The target was the lactose/cellobiose-specific IIA subunit of a phosphotransferase system from Bacilli. Its binding site lay on helices and mixed hydrophobic side chains with polar and charged ones.

Target sequence: MEERIFEIIIHGGNARGMAYEALEKARAGEYEEVERLLAECKSEMTLAHNTQTKLVQDEIRGDEIKISLLLIHAQDQLMTAMAEQTLILQMIDMQKEINLLKK

The starting binder was an antibody Fv: VH: QVQLVQSGAEVKKPGASVKVSCKASGYTYRPYSINWMRQAPGQGLEWMGWILNIFGYTTYADKFQGRVTFTLDTSISTAYMELSRLRSDDTAVYYCARFQIRGGVVSPDRMIWGQGTLVTVSS VL: DVVMTQSPLSLPVTLGQPASISCRSSQSLVNDYGYNILHWYLQKPGQSPQLLIYLASNRASGVPDRFSGSGSGTDFTLKISRVEAEDVGVYYCMQAGILTVTFGQGTKLEIK

Here is the predicted structure of the unmutated complex.
């Protein structure tokens, strides 16, 4: 249980970090690296979501799931990481237009 | 390359506390843990626990629970280990190590060790 | 808690001869991604531990090919095909999971 909670935290945090790294690369015009980082970001988000889905499926089957502040925190981290990813994708698109207008 | 630089050697009396610092030389957007280990003279490596840079979550090995505290100041990229109520058998070299996990594995460039800090506890 | 057990704890070896060190864990070290989270370190006298083998079988950068790692699950082996004088030190297996890090007791390799 605790291991799955930290898996969600770590993978969600990796995805969030990769999204911000991709935005930095977009500012520098390094668009191949942007795509690589966004692909890794999606992969990490999928891993975090798969772990969360297993916990939900166990609860639906009647398995007892221990609710803790750490688990709630992990959920909050994952939801905020997903929201930030979505916003960062929009920011990258905007950055590409800004880069074109400057050169 | 990220480097971890630890504070200098210390000599303490029994009953005192010691605080060892561990400073990282770079910034990262990604989660990491700072793990603390020690090695008494002529003995093996012993894990003391870790602190995660997300919300300061800590895990202490059972042997050290109640005597050790880990803190992390992300604004200066510095982790601290404080060990209280020192005994002579706490004499050891104390190491910090930064671990990052990517894609379910820890790669060699993500397992970075500090140089070690000798703490001597003697009357 | 994962317990790591090394054998032997003391390993005197003649120069040029092979050496083998065993590491057993109380639990499988295969993570959800199929990797064995077992690493081997060498600590030379007066130095910090240095990585030799990561993920059971991969040599770290700069490690001679006379070092090899094998095993899976609970049983792991470090082999040195021909021991050299510079190989003296204490060898540790280490598991590095998300929650905990655990070391074996160490194997002191000496030239006899």
């Amino acid at each position: 249980m605790e291991e799955r909670i930290f898996e969600i935290i770590i993978h969600g945090g990796n995805a969030r970090g990769m999204a911000y790294e991709a935005l930095e690369k977009a500012r520098a015009g390094e668009y191949e690296e942007v795509e690589r980082l966004l692909a890794e970001c999606k992969s990490e988000m999928t891993l975090a979501h798969n772990t969360q889905t297993k916990l939900v499926q166990d609860e639906i089957r009647g398995d007892e799931i221990k609710i803790s502040l750490l688990l709630i925190h992990a959920q909050d981290q994952l939801m905020t990481a997903m929201a930030e990813q979505t916003l960062i994708l929009q920011m990258i698109d905007m950055q590409k237009e800004i880069n074109l207008l400057k050169k | 390359q990220v480097q971890l630089v630890q504070s200098g050697a210390e000599v303490k009396k029994p009953g005192a506390s010691v605080k060892v610092s561990c400073k990282a030389s770079g910034y990262t957007y990604r989660p990491y843990s700072i793990n603390w280990m020690r090695q008494a003279p002529g003995q093996g490596l012993e894990w003391m626990g870790w602190i995660l840079n997300i919300f300061g979550y800590t895990t202490y090995a059972d042997k050290f629970q109640g005597r050790v505290t880990f803190t992390l100041d992300t604004s200066i990229s510095t982790a601290y280990m404080e060990l209280s109520r020192l005994r002579s058998d706490d004499t050891a070299v104390y190491y910090c190590a930064r671990f990052q996990i990517r894609g379910g594995v820890v790669s060699p460039d993500r397992m970075i060790w500090g140089q070690g800090t000798l703490v001597t506890v003697s009357s | 808690d994962v317990v790591m057990t090394q054998s032997p704890l003391s390993l005197p070896v003649t120069l040029g001869q092979p050496a083998s060190i065993s590491c057993r864990s109380s639990q499988s070290l295969v993570n959800d991604y199929g990797y064995n989270i077992l690493h081997w370190y060498l600590q030379k006298p007066g130095q910090s531990p240095q990585l030799l083998i990561y993920l059971a079988s991969n040599r770290a950068s700069g490690v001679p090919d006379r070092f090899s790692g094998s095993g899976s699950g609970t049983d792991f082996t470090l082999k040195i095909s021909r021991v050299e004088a510079e190989d003296v030190g204490v060898y540790y297996c280490m598991q590095a999971g998300i929650l905990t890090v655990t070391f074996g007791q160490g194997t002191k390799l000496e030239i006899k």

Residues were numbered sequentially along each chain; antibody residues are marked VH or VL, and unmarked residues belong to the target. All structures and binding outcomes were computed predictions, not measurements. Each variant was made from, and compared with, the best design so far, termed the working design.

In the model, VH Y29V with VL Y33A and VL L99I appeared to compromise binding severely. VH Tyr29 had rested against Gly17, Tyr20 and Glu21, VL Tyr33 had hydrogen-bonded to His11 and touched Leu47, and VL Leu99 had met Glu2, Glu3 and Phe6. The variant could not be placed reliably on the target, so its contacts were unknown.

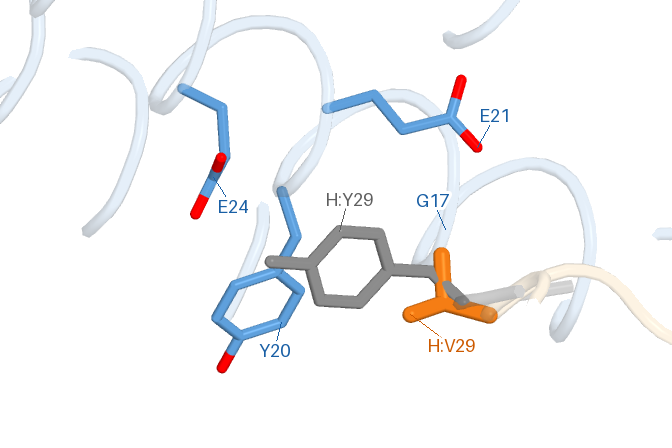
VH Y29V near Gly17, Tyr20, Glu21 and Glu24, with the old side chain gray, the new one orange and target residues blue. Here and below, any dashes link polar atoms that lie close in one sampled model; the text goes by what most predictions agree on, which may be fewer bonds.

The VH I101Y variant was predicted to associate more readily with the target and became the working design. This CDR-H3 position kept its backbone hydrogen bond to Asn14 and gained packing against Ile10, suggesting that the larger ring covered more hydrophobic surface.

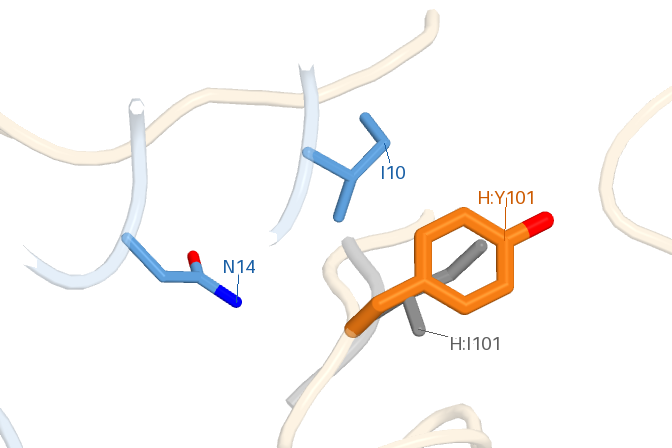
VH I101Y beside Ile10 and Asn14.

Combining VH W50V, VH F55S and VL D32Y gave a large predicted loss in affinity. VH Val50 no longer reached Phe6 as the tryptophan had, and VH Ser55 touched His73 instead of Gln77. VL Tyr32 lay against Lys54, giving up the aspartate's salt bridge to Arg4 along with its like-charge approach to Glu7. Lost aromatic packing and lost charge pairing were both plausible causes.

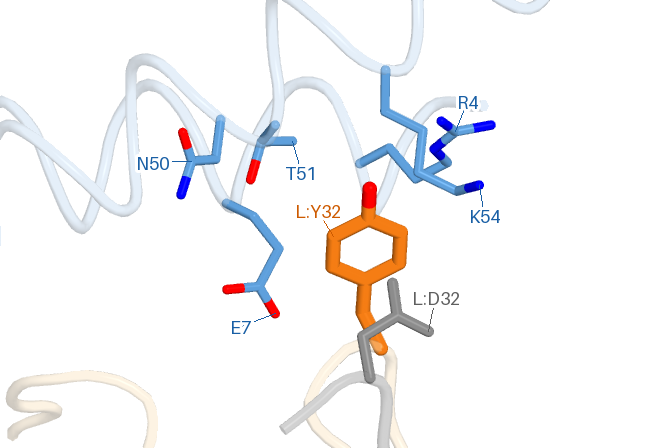
VL D32Y with Arg4, Glu7 and Lys54.

VH Y29N, VH P31D and VL Y33Q rendered the modelled antibody a far less potent binder, and no dependable bound arrangement emerged. Beforehand, VH Tyr29 and VL Tyr33 had hydrogen-bonded to Glu24 and His11, respectively, while VH Pro31 sat against Ile10, Gly13 and Asn14. Exchanging these rings for polar or charged groups may have removed too much close packing.

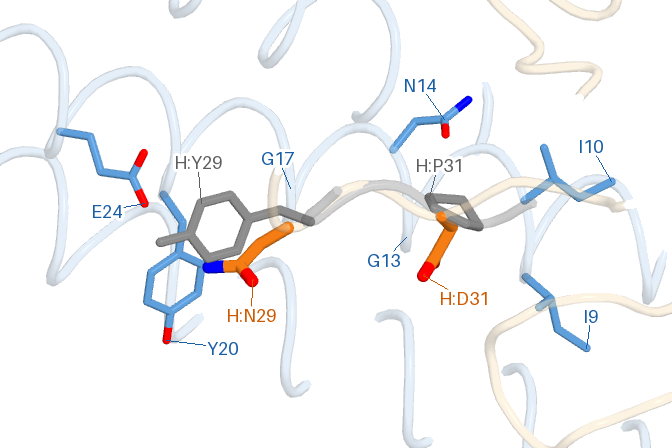
VH Y29N and VH P31D near Ile10, Gly13, Asn14, Tyr20 and Glu24.

Predicted binding after VH F55Y was about the same, and the substitution was not retained. The CDR-H2 ring exchanged contact with Gln77 for contact with His73, apparently an even trade.

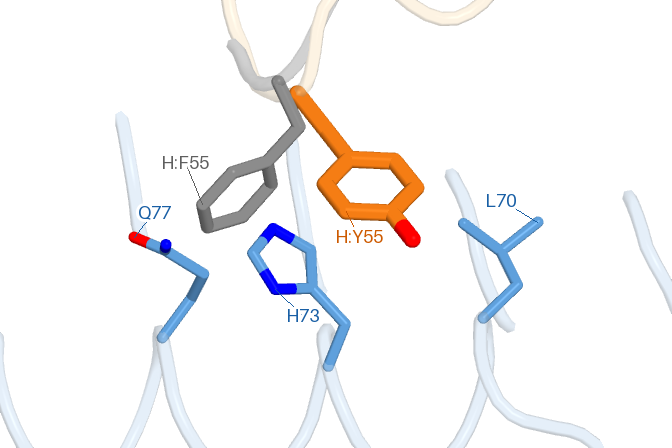
VH F55Y with Leu70, His73 and Gln77.

Given VH I54D, VH F55Y and VH R102T, the next variant was expected to surpass the working design in binding, and all three substitutions were carried forward. VH Asp54 preserved the isoleucine's packing against Ile9 and added a hydrogen bond to His73, a suitable partner for a carboxylate. VH Tyr55 again met His73, VH residue 102 remained only loosely engaged, and VH Tyr101 lost its contact with Ile10. The new hydrogen bond offered a likely explanation, although VH I54D was never tested alone.

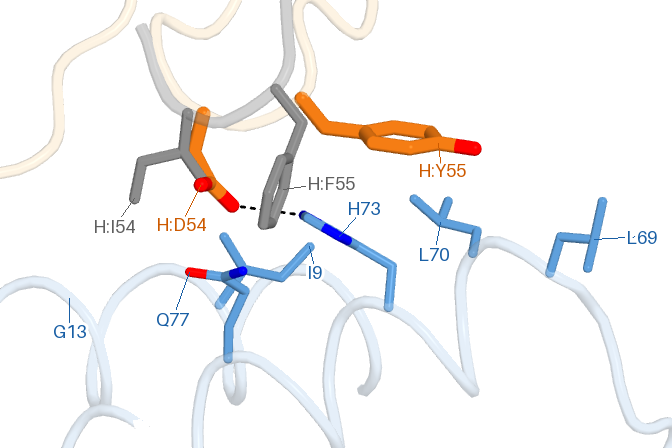
VH I54D and VH F55Y near Ile9, His73 and Gln77.

VH R30Q, VH G103I and VL L99I together appeared to weaken modelled binding greatly. VH Gln30 still touched Met18 but, being neutral, lacked the arginine's salt bridge to Glu21, and neighbouring VH Tyr29 lost its hold on Glu24. VL Ile99 no longer reached Glu2. VH Ile103 kept the glycine's backbone hydrogen bond to Glu44 and added packing against Glu44 and Leu47, which evidently did not compensate.

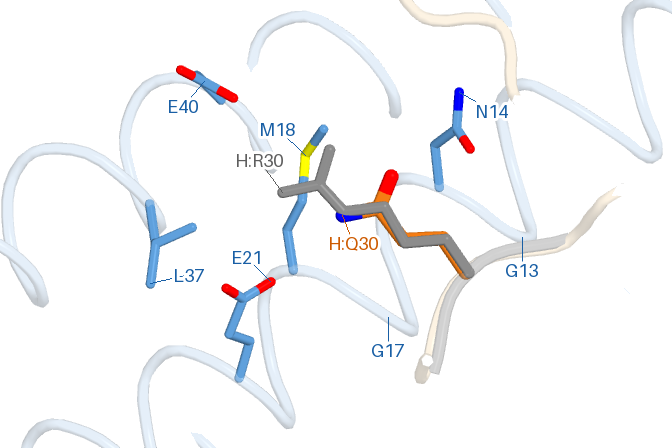
VH R30Q with Met18, Glu21 and Glu40.

The VH Y57N variant was computed to associate far less readily than the working design. The CDR-H2 tyrosine had hydrogen-bonded to Glu2 and lain against Phe6 and Leu70, whereas asparagine retained only Phe6. The short amide was probably unable to span this largely hydrophobic patch.

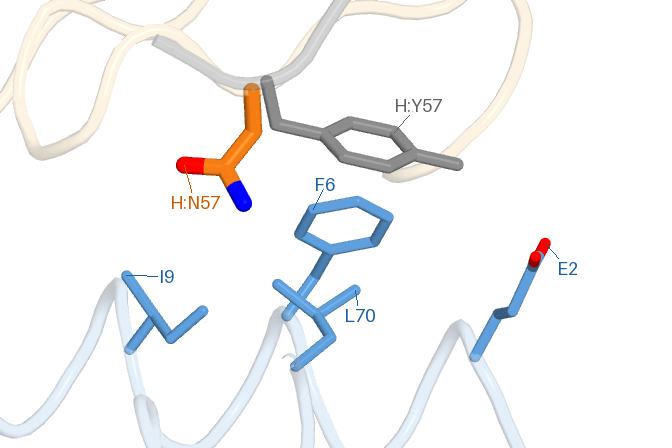
VH Y57N beside Glu2, Phe6, Ile9 and Leu70.

For VH Y29H with VL Y33K and VL L99W, the prediction was a steep loss in affinity. VH His29 reproduced the tyrosine's contacts, including the hydrogen bond to Glu24. By contrast, VL Lys33 kept Leu47 but lost Glu7 and the hydrogen bond to His11, and VL Trp99 kept Glu3 but lost Glu2 and Phe6. VH Tyr57 gained contact with His73. The pattern pointed to the VL substitutions without separating them.

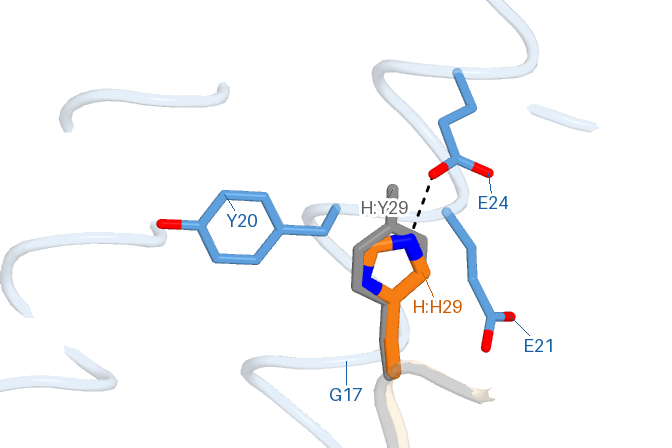
VH Y29H with Gly17, Tyr20, Glu21 and Glu24.

VH S33F made the antibody a more potent binder in the model and entered the working design. The CDR-H1 serine had made no persistent contact, whereas phenylalanine packed against Ile10, and VH Tyr57 additionally reached His73. The ring seemed to fill unused space over a hydrophobic side chain.

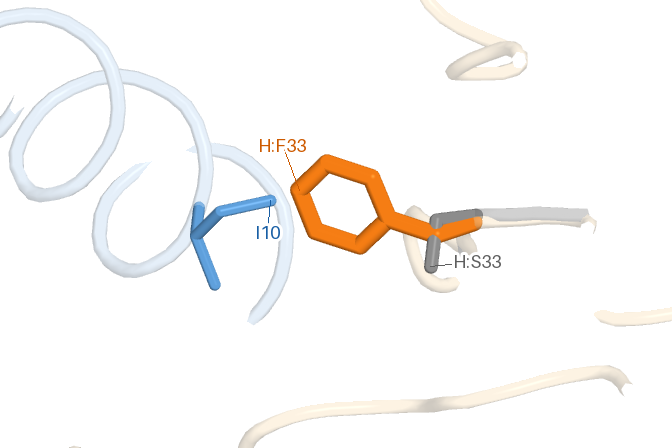
VH S33F beside Ile10.

Computed binding after VH P31V was weaker. Valine still met Ile10 and Gly13, and a backbone hydrogen bond replaced the packing against Asn14. Elsewhere, VL Ile98 gained Phe6 and Ile10 while VH Tyr57 lost Phe6. These mixed changes did not clearly explain the result; proline's rigidity may have helped to shape CDR-H1.

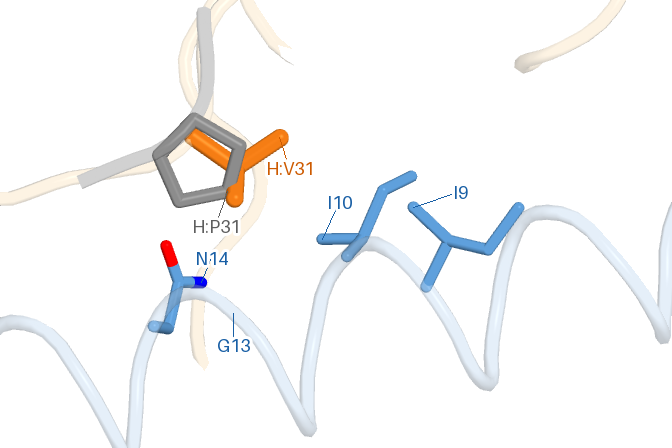
VH P31V near Ile9, Ile10, Gly13 and Asn14.

With VH Y57Q, the variant was expected roughly to equal the working design in binding, and the tyrosine stayed. Glutamine kept Phe6 but lost Leu70 and His73, while VH Leu52 gained Ile10. Asparagine had also kept only Phe6 yet fared much worse, so the direct contacts did not account for the difference. Glutamine's extra length, or the presence of VH Phe33, might have made the ring dispensable.

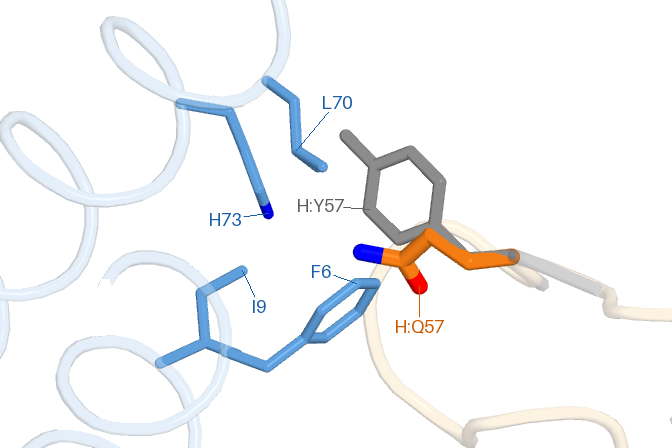
VH Y57Q with Phe6, Ile9, Leu70 and His73.

VH Y101A appeared to compromise predicted binding sharply. Alanine only grazed Ile10, and the backbone hydrogen bond to Asn14 disappeared. VH Arg30 also lost a salt bridge to Glu40, and VL Tyr33 its packing against Glu7 and His11, although VL Ile98 gained Phe6. Since both isoleucine and tyrosine had supported the backbone bond, side-chain bulk probably helped to position CDR-H3.

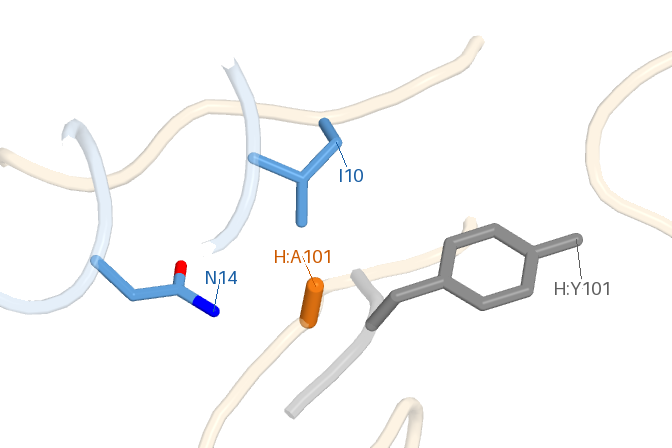
VH Y101A beside Ile10 and Asn14.

The variant carrying VH Y29R, VH Y101I and VH M111Q was predicted to associate less readily than the working design. VH Arg29 formed a salt bridge to Glu24 but gave up the tyrosine's packing against Glu21 and Glu24. VH Ile101 kept the bond to Asn14 and touched Ile10, and VH residue 111 had no lasting target contact in either form. Packing was also lost between VH Asp54 and His73, and between VL Tyr33 and His11. Reversing the earlier gain at VH position 101 may have contributed, but the effects could not be separated.

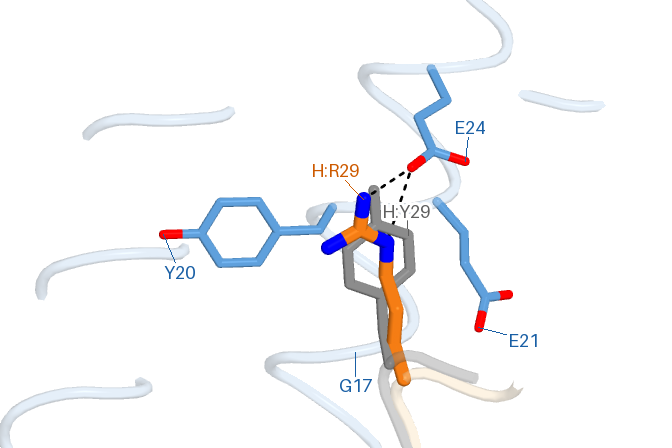
VH Y29R near Gly17, Tyr20, Glu21 and Glu24.

The model indicated a probable loss in affinity for VH R30Y, VH G103Y and VL D32I. VH Tyr30 packed along Asn14, Gly17 and Met18, but a hydrogen bond to Glu21 replaced the salt bridges to Glu21 and Glu40. VH Tyr103 traded the backbone bond to Glu44 for a hydrogen bond to Ser43 and contact with Leu47. VL Ile32 merely brushed Glu7, whereas the aspartate had paired with Arg4 and Lys54. Added bulk again seemed a poor replacement for complementary charge.

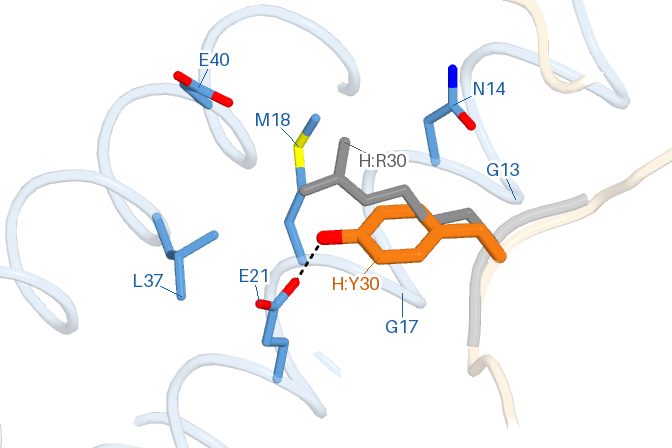
VH R30Y with Asn14, Gly17, Met18, Glu21 and Glu40.

VH Y55N left the modelled antibody neither clearly more nor less potent as a binder, and it was not adopted. Asparagine touched His73 as tyrosine had, suggesting that this contact needed no aromatic ring.

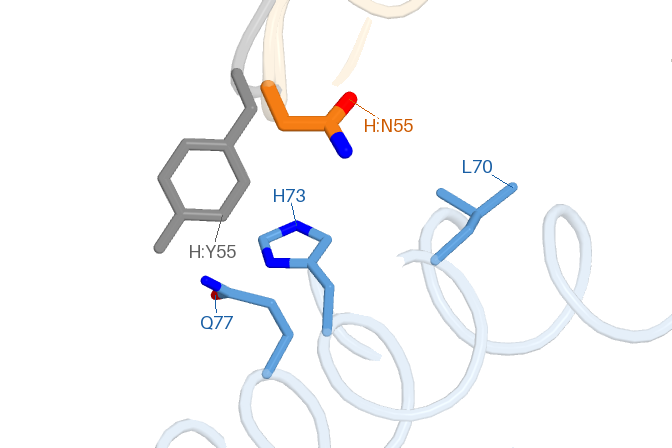
VH Y55N beside Leu70, His73 and Gln77.

The best design overall was the one reached with VH S33F, which also carried VH I54D, F55Y, I101Y and R102T and an unchanged VL. It was predicted to bind far better than the starting antibody, and its interface was modelled with confidence.

Final sequence: VH: QVQLVQSGAEVKKPGASVKVSCKASGYTYRPYFINWMRQAPGQGLEWMGWILNDYGYTTYADKFQGRVTFTLDTSISTAYMELSRLRSDDTAVYYCARFQYTGGVVSPDRMIWGQGTLVTVSS VL: DVVMTQSPLSLPVTLGQPASISCRSSQSLVNDYGYNILHWYLQKPGQSPQLLIYLASNRASGVPDRFSGSGSGTDFTLKISRVEAEDVGVYYCMQAGILTVTFGQGTKLEIK

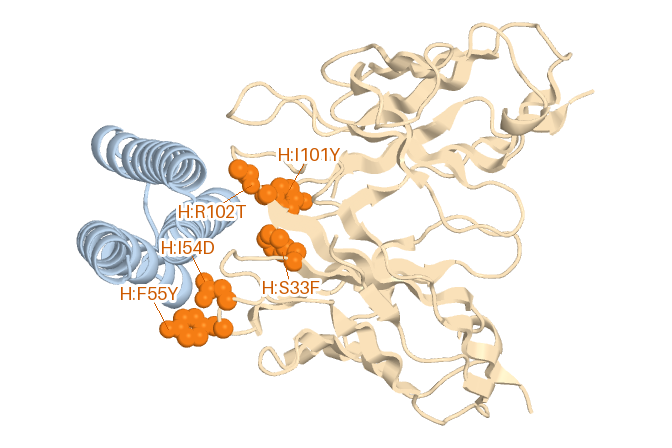
The whole final complex, with the target pale blue, the antibody pale orange and side chains that differ from the start as orange spheres.

Taken together, the predictions favored hydrophobic cover over Phe6 and Ile10, surrounded by matched polar and charged groups. Single substitutions gave the firmest evidence, supporting phenylalanine at VH 33 against Ile10, proline at VH 31, and a bulky residue at VH 101, preferably tyrosine, with its backbone bonded to Asn14. Combined substitutions suggested, less certainly, keeping VH Trp50 and VL Leu99 on Phe6, VH Tyr29 along Gly17 to Glu24, and VL Tyr33 on His11. With the same caution, they favored VH Arg30 opposite Glu21 and Glu40, VH Asp54 at His73, and VL Asp32 between Arg4 and Lys54. VH 55 accepted phenylalanine, tyrosine or asparagine, and VH 57 accepted glutamine in place of tyrosine in the final background. The changes to avoid were alanine at VH 101, asparagine at VH 57, valine at VH 31, and combinations that removed VL Tyr33 or sacrificed salt bridges for extra bulk.